The target was ribose 1,5-bisphosphate phosphokinase from Aestuariispira.

Target sequence: MTQQQEGTLVLVVGPSGSGKDSLIRAVRERLAGDSRFHFAKRVITRAEHDGIEDHIHTTMDGFQLSEEGNAFLLHWHAHGHAYGIPGHIRHVLEMGQHVIVNVSRGVIEQAMAQYGHVRVIAVQASLETAFKRLKERGRESEEEIAQRLKRYDFPIPAIANVFQVDNDGSFDDAVTCFTEFLFELA

Starting minibinder: MRLTPEELYELLAPHVPPEERPYLRSFIRSHGGPVYDRRIVLAAAVLFAHGDPEPVREALRRRRR

The two are predicted to dock like this:
Amino acid sequence: MTQQQEGTLVLVVGPSGSGKDSLIRAVRERLAGDSRFHFAKRVITRAEHDGIEDHIHTTMDGFQLSEEGNAFLLHWHAHGHAYGIPGHIRHVLEMGQHVIVNVSRGVIEQAMAQYGHVRVIAVQASLETAFKRLKERGRESEEEIAQRLKRYDFPIPAIANVFQVDNDGSFDDAVTCFTEFLFELA
Amino acid sequence: MRLTPEELYELLAPHVPPEERPYLRSFIRSHGGPVYDRRIVLAAAVLFAHGDPEPVREALRRRRR
């Protein structure tokens, strides 16, 4: 009889302007070649954008095909678009790899119901930093940004095992903090 | 139409970048067997063939002949 320690499903969450996607990219680059960690791609229906996230783009019709085929571990809708985590990620976890993936906080409870080793990384930034980052993107007026940040509270279910990463100061420190957390999962 | 795990791999692999083919193997294992229907095949095409199921859909049509 063979027993293997299963990997941890690491859900990365955080509000707009927290710098979550840039942080994940930098951590992935730092961990390149380390077979303990797998950075999952999301399936996303939103039109292709800046390329920071390495994801699978599809149409809403393509997304529906994968839904009907029961191909997602997790899926959700946000802001008129659909998002999914491929179902084969369960097998990656069962083989002992830790999986890191960007998700909506809204799927944390669903993920915990489906898999026993879930951790949550909450990427935090101050309201001031979030405002600055959204302004630097240049897509919105200051008034529009202020409206988006009016409820910059990001509650996470109390049952979740959460690790906070402060991305309000040095970006390199945030990358190190995130990376050291992942090494503790070893 | 129903495919075995190996038939599913053979159908999809030409559309999958070589570096991603191990993940296709993991997908097949995760979705059970011993046979897979058209819905699973097209779902996998979206995940593994650049988000576009059409080349795989066409290959399925040719297999029915």
């Amino acid at each position: 009889m063979t027993q293997q320690q299963e990997g941890t499903l690491v859900l990365v969450v955080g509000p707009s302007g927290s710098g979550k996607d840039s942080l994940i990219r930098a951590v992935r680059e730092r961990l390149a070649g380390d077979s303990r960690f797998h950075f999952a791609k999301r399936v996303i229906t939103r039109a292709e954008h800046d390329g920071i996230e390495d994801h699978i783009h599809t149409t809403m019709d393509g997304f529906q095909l994968s839904e009907e085929g029961n191909a997602f571990l997790l899926h959700w809708h946000a802001h008129g678009h659909a998002y999914g985590i491929p179902g084969h990620i369960r097998h990656v976890l069962e083989m002992g790899q830790h999986v890191i993936v960007n998700v909506s906080r809204g799927v944390i409870e669903q993920a915990m119901a489906q898999y026993g080793h879930v951790r949550v990384i909450a990427v935090q930034a101050s309201l001031e930093t979030a405002f600055k980052r959204l302004k630097e993107r240049g897509r919105e007026s200051e008034e529009e940004i202020a409206q988006r940040l009016k409820r910059y509270d990001f509650p996470i279910p109390a049952i979740a095992n959460v690790f906070q990463v402060d991305n309000d100061g040095s970006f390199d420190d945030a990358v190190t903090c995130f990376t050291e957390f992942l090494f503790e999962l070893a | 139409m129903r495919l075995t795990p190996e038939e599913l791999y053979e159908l999809l692999a030409p559309h999958v970048p070589p570096e991603e083919r191990p993940y296709l193997r993991s997908f097949i294992r995760s979705h059970g067997g011993p046979v897979y229907d058209r819905r699973i095949v097209l779902a996998a095409a979206v995940l593994f063939a650049h988000g576009d199921p059409e080349p795989v859909r066409e290959a399925l049509r040719r297999r029915r002949r």

Every structure and every effect on binding described here was predicted by a model, not measured.

## Mutant 1

We began with serine in place of the binder's Arg29, in helix 2, and glutamine in place of Ala43, in helix 3. Predicted binding was weaker. Neither version could be placed reliably on the target, so no contacts explained the difference, and the starting sequence remained the working design.

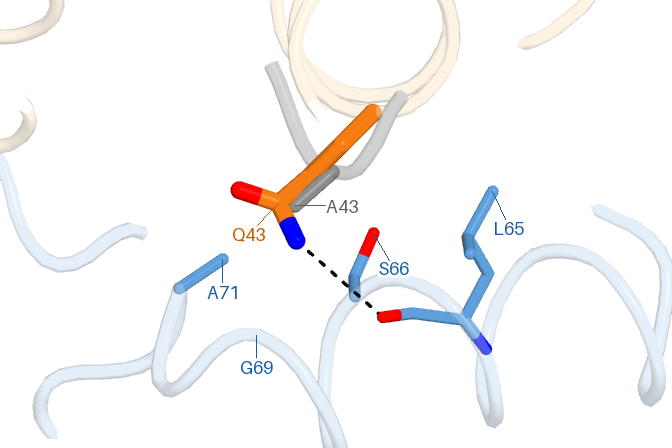
Glutamine in place of Ala43 near target Leu65 and Ser66, with the old side chain gray, the new one orange and target residues blue. In every panel, a dashed line is a polar contact in that particular model; the discussion ignores those that don't recur across predictions.

## Mutant 2

Next came isoleucine in place of Leu42, in helix 3, and histidine in place of Arg57, in helix 4. This pair came out behind in the prediction, again without a dependable binding mode to interpret.

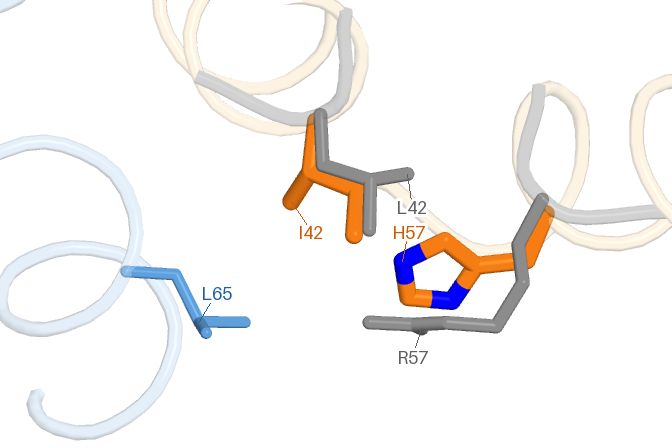
Isoleucine in place of Leu42 and histidine in place of Arg57, with target Leu65.

## Mutant 3

This mutant had lysine in place of Ser26, glutamine in place of Ala43, and alanines in place of Val46 and Leu47. Predicted affinity decreased. Trimming hydrophobic side chains from helix 3 may have removed useful surface, but the binder's placement was too uncertain to tell.

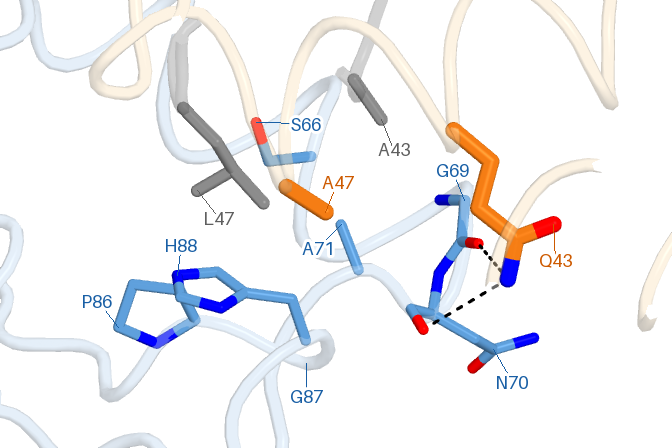
Glutamine in place of Ala43 and alanine in place of Leu47, near target Ser66, Ala71 and Pro86.

## Mutant 4

With arginine in place of His31, in helix 2, and asparagine in place of His50, in a loop, predicted binding was stronger. The binder now settled into a defined position. Its Arg31 hydrogen-bonded to the backbone of target Gly69 and Asn70, while its Asn50 only grazed target Ile56 and His57.

Arginine reaches farther than histidine and offers several donors to backbone carbonyls, which made it the likelier contributor, although neither replacement was tried alone. Both entered the working design.

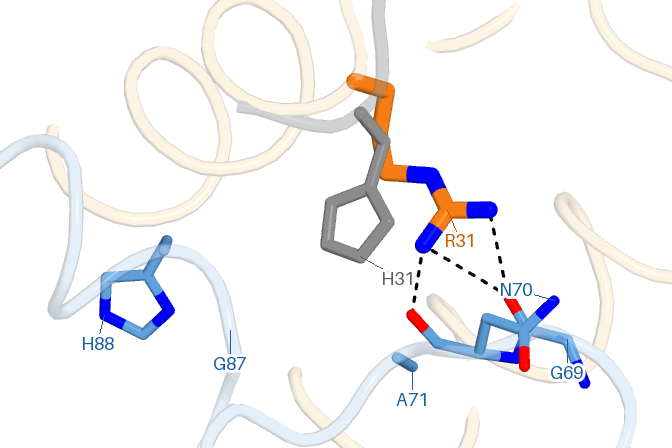
Arginine in place of His31, near target Gly69, Asn70 and Ala71.

## Mutant 5

Helix 2 received phenylalanine in place of Pro22, tryptophan in place of Tyr23 and arginine in place of Ser26, and helix 3 received isoleucine in place of Ala44. Predicted affinity increased greatly.

The old Tyr23 had lain against target His38 and His88, hydrogen-bonding to the former. Trp23 instead spread across target His88, His91, Val92 and Met95. Phe22 met that same methionine, where proline had made no lasting contact, and so did Arg26, where serine had rested on target His88 and His91. Ile44, like the alanine before it, had no regular partner on the target.

Nearby, binder Phe27 gained contact with target Gly87, and binder Ser30 settled against target His91 with a hydrogen bond. Binder Arg29 left that histidine, and binder Glu20 lost its salt bridge to target Lys41. Covering a partly hydrophobic helix face with large side chains plausibly outweighed these losses, and removing proline may have steadied helix 2. All four replacements were carried forward, their individual shares unknown.

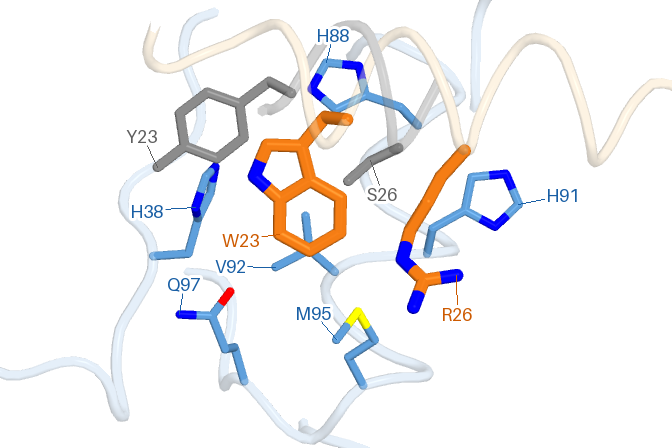
Tryptophan in place of Tyr23 and arginine in place of Ser26, with target His38, His88, His91, Val92 and Met95.

## Mutant 6

Valines in place of Leu11, in helix 1, and Ala49, in a loop, left predicted binding essentially unchanged. Neither position engaged the target consistently, before or after. Binder Ser30 lost its packing against target His91, and binder Leu42 and Val46 theirs against target Leu65, apparently at little cost. The working design stayed as it was.

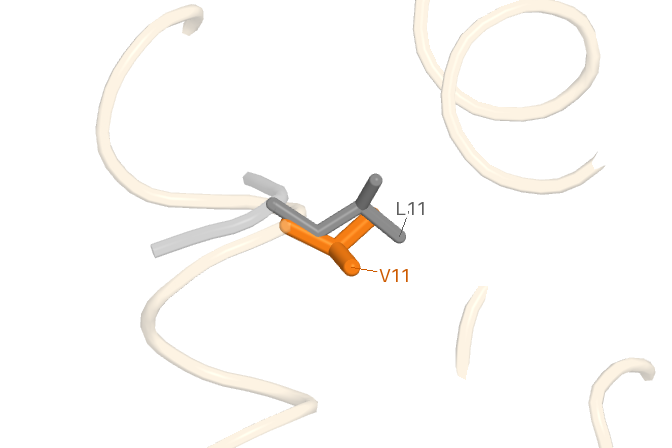
Valine in place of Leu11, with no target residue near enough to show.

## Mutant 7

Tryptophan in place of Arg26, with lysine in place of Ala43, was predicted to destabilize the complex severely. Arg26 had leaned on target Met95, and the backbone of Ala43 had hydrogen-bonded to target Ser66. Now the binder had no reliable position. Either a rigid ring at 26 or a long, charged chain at 43 could have crowded the interface.

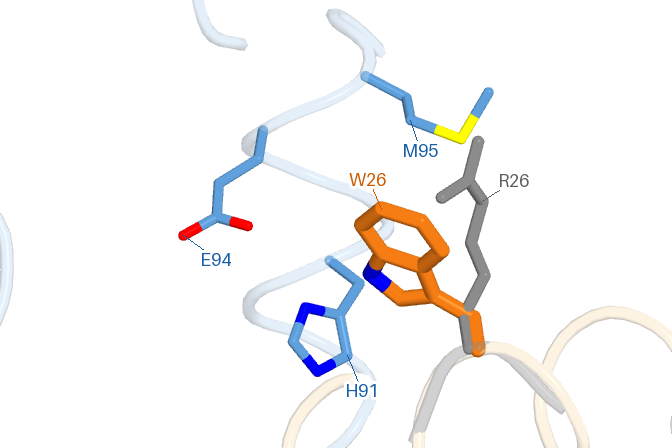
Tryptophan in place of Arg26, overlaid on the working design's pose near target His91, Glu94 and Met95.

## Mutant 8

Here we had threonine in place of Phe27, tyrosine in place of Arg31, histidine in place of Ile40 and serine in place of Gly51. The mutant came out far behind in the prediction, and its docking became uncertain.

Phe27 had nestled among target Ala71, Gly87, His88 and His91, a patch threonine is probably too small to cover. Tyrosine was also unlikely to reproduce arginine's bonds to the target backbone. Gly51 had made a backbone hydrogen bond to target Thr58 and Ile40 had skimmed target Gly69, so those replacements may have contributed too.

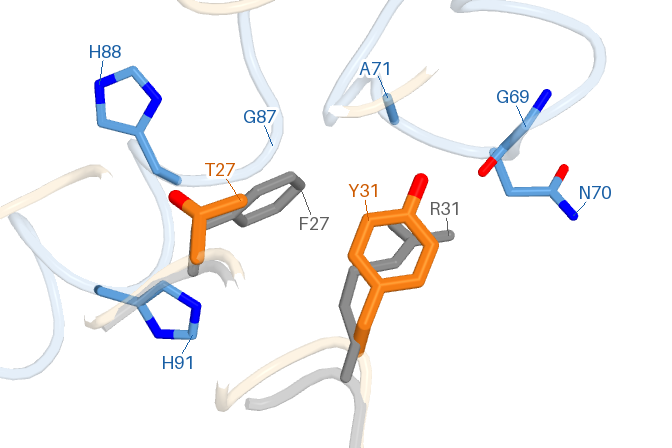
Tyrosine in place of Arg31 and threonine in place of Phe27, overlaid on the working design's pose near target Gly69, Asn70 and His88.

## Mutant 9

Leucine in place of Glu20, in helix 2, and proline in place of Arg38, in helix 3, were predicted to stabilize the complex. Glu20 had only brushed target His88, and Leu20 held no persistent contact, nor did either residue at 38. Target Leu65 gained binder Arg39 as a partner but lost its packing with binder Val46 and Pro53. Binder Ser30 kept only its hydrogen bond to target His91.

These shifts did not clearly explain the gain, which perhaps came from the binder's own shape. Both replacements joined the working design.

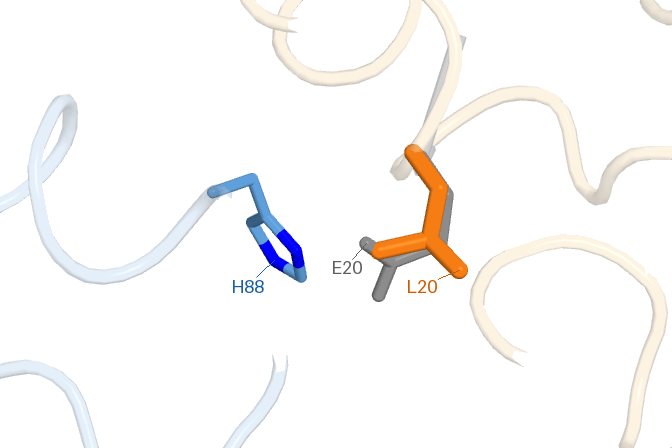
Leucine in place of Glu20, with target His88.

## Mutant 10

With glycine in place of Arg31 and leucine in place of Phe48, predicted affinity decreased sharply, and no clear binding mode remained. Glycine had no side chain to reach target Gly69 and Asn70, and it tends to loosen helices. Leucine removed the ring that had rested on target His88. Either loss could have been responsible.

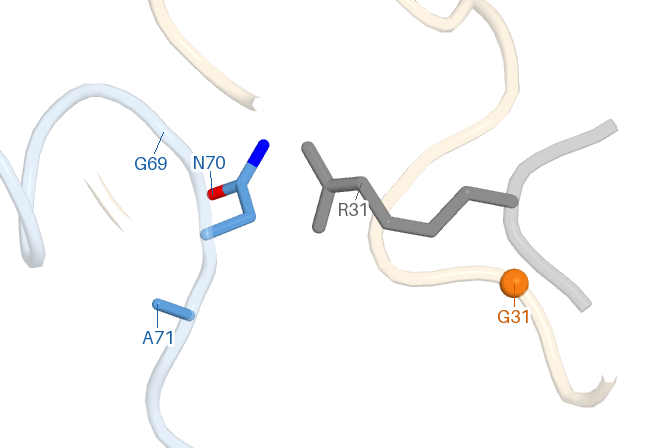
Glycine in place of Arg31, near target Gly69, Asn70 and Ala71.

## Mutant 11

This one combined threonine in place of Ser30, isoleucine in place of Phe48, methionine in place of Asn50 and glutamate in place of Arg57. Predicted binding was much weaker, with the binder's position unresolved. Asn50 and Arg57 had been peripheral, whereas Ser30 had bonded to target His91 and Phe48 had lain against target His88. Branched side chains may have fitted poorly beside those histidines.

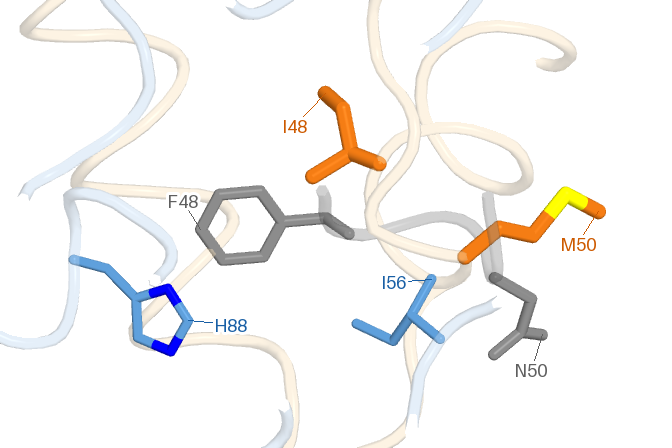
Methionine in place of Asn50 and isoleucine in place of Phe48, overlaid on the working design's pose near target Ile56 and His88.

## Mutant 12

Then came alanine in place of Phe27, methionine in place of Leu47, serine in place of Gly51 and lysine in place of Pro53. The prediction put this mutant far behind and could not seat it with confidence.

Alanine removed the broad aromatic surface at 27. Leu47 had fitted against target Ala71, Phe72 and Pro86, a nonpolar patch that flexible methionine might fill less snugly. Serine may have distorted the loop bonded to target Thr58, while Pro53 had made only glancing contact with target Leu65.

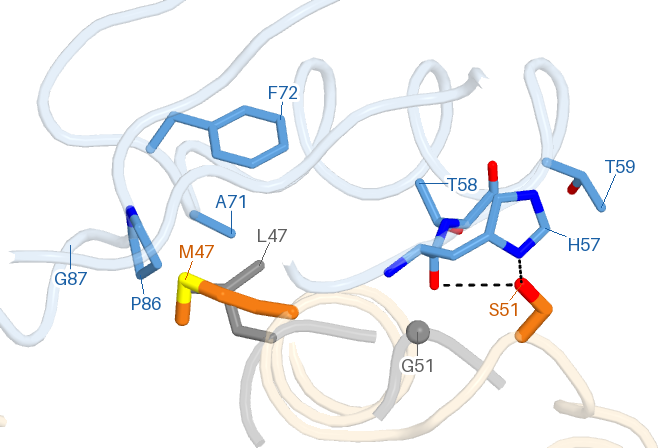
Methionine in place of Leu47 and serine in place of Gly51, near target Thr58, Phe72 and Pro86.

## Mutant 13

Phenylalanines in place of Arg26 and Arg31, with tyrosines in place of Leu47 and Asn50, were predicted to destabilize the complex greatly. No trustworthy arrangement emerged. A phenyl ring could not supply Arg31's hydrogen bonds, and tyrosine may have been too bulky for Leu47's site. Arg26's contact with target Met95 and Asn50's light touch on target Ile56 and His57 were also at stake.

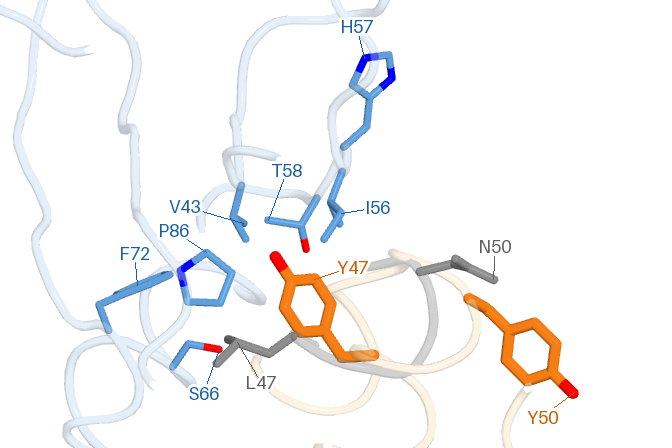
Tyrosines in place of Leu47 and Asn50, overlaid on the working design's pose near target Ile56, His57, Phe72 and Pro86.

## Mutant 14

With histidine in place of Arg26 and threonine in place of Phe27, predicted affinity decreased. The binder stayed docked, but His26 lay against target His91 rather than Met95. Thr27 scarcely reached target His88 and His91, and no longer met Ala71 or Gly87.

Binder Val46 and Pro53 took over from Arg39 against target Leu65, and binder Leu47 picked up target Ser66. This apparently did not make up for the thinner coverage by helix 2.

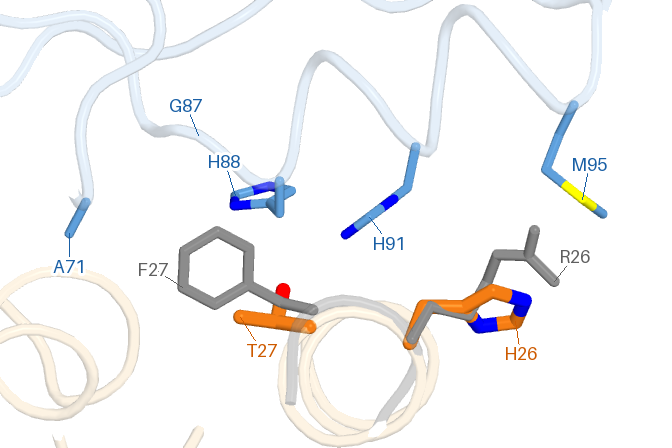
Threonine in place of Phe27 and histidine in place of Arg26, with target His88, His91 and Met95.

## Mutant 15

This mutant carried glutamate in place of Arg26, lysine in place of Ser30, tyrosine in place of Ala43 and isoleucine in place of Val46. Predicted binding was far weaker, and the orientation became doubtful. Ser30, Ala43 and Val46 had sat close to the target, at His91, at Ser66, and at Thr58 and Gly62 respectively. Enlarging all three may have forced the surfaces apart, though the charge reversal beside target Met95 could also have mattered.

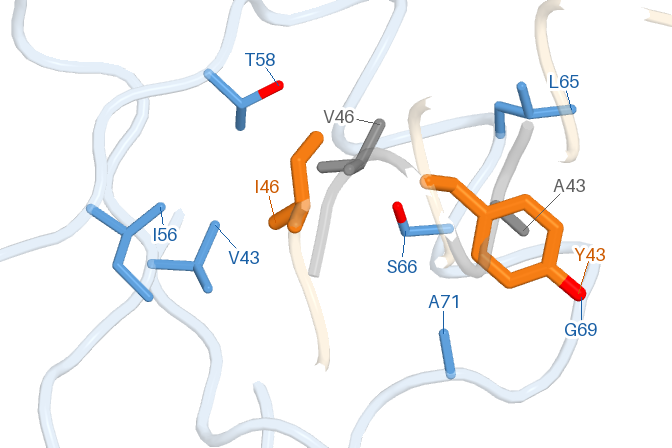
Isoleucine in place of Val46 and tyrosine in place of Ala43, near target Thr58, Leu65 and Ser66.

## Mutant 16

Alanine in place of Leu42, with glutamine in place of Pro53 in helix 4, came out far behind in the prediction. Ala42 still met target Leu65 and added a backbone hydrogen bond to target Ser66, while Gln53 just reached target Gly62.

Farther away, binder Phe27 lost target Ala71 and Gly87, and binder Arg26 traded target Met95 for a hydrogen bond to His91. Binder Arg39 and Val46 gained target Glu68 and Val43, respectively. The whole binder seemed to have shifted, with new contacts failing to compensate for lost packing.

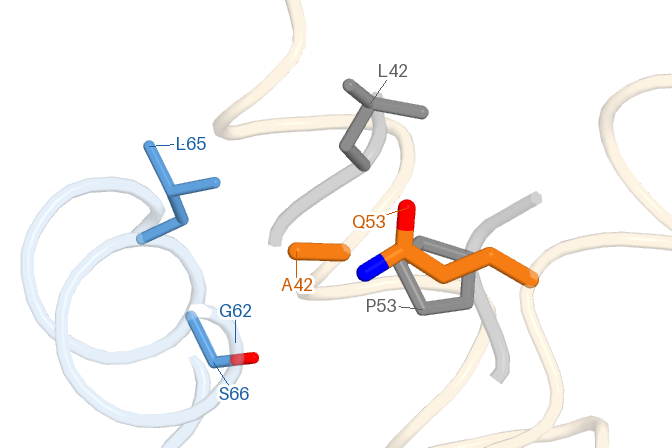
Alanine in place of Leu42 and glutamine in place of Pro53, near target Gly62, Leu65 and Ser66.

## What the predictions favored

The best design was mutant 9, which included the replacements from mutants 4 and 5. Its predicted binding was far stronger than the starting design's, with a confidently modelled interface.

Final sequence: MRLTPEELYELLAPHVPPELRFWLRRFIRSRGGPVYDPRIVLAIAVLFANGDPEPVREALRRRRR

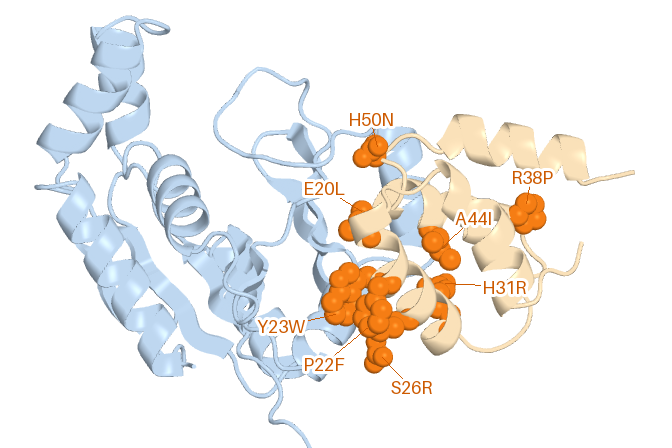
The final complex, with the target pale blue, the binder pale orange and side chains that differ from the start as orange spheres.

The predictions favored a binder that engaged this target with two helices. On helix 2, that meant aromatics at 22, 23 and 27 and a long arginine at 26, together covering the target helix from Gly87 to Met95. It also meant hydrogen-bonding side chains: a small serine at 30 for target His91, and arginine at 31 for the backbone of target Gly69 and Asn70.

On helix 3, they favored mostly nonpolar residues: Leu42, alongside Arg39, against target Leu65; a small Ala43 by target Ser66; Val46 against target Thr58 and Gly62; Leu47 against target Ala71, Phe72 and Pro86; and an aromatic Phe48 at target His88. In the following loop, Gly51 bonded through its backbone to target Thr58.

They disfavored mutants that shrank the binder's Phe27 or Leu42, gave up Arg31 or the ring of Phe48, or put bulk at 30, 43 or 51. Since replacements always came in groups, each single-position preference remained an inference.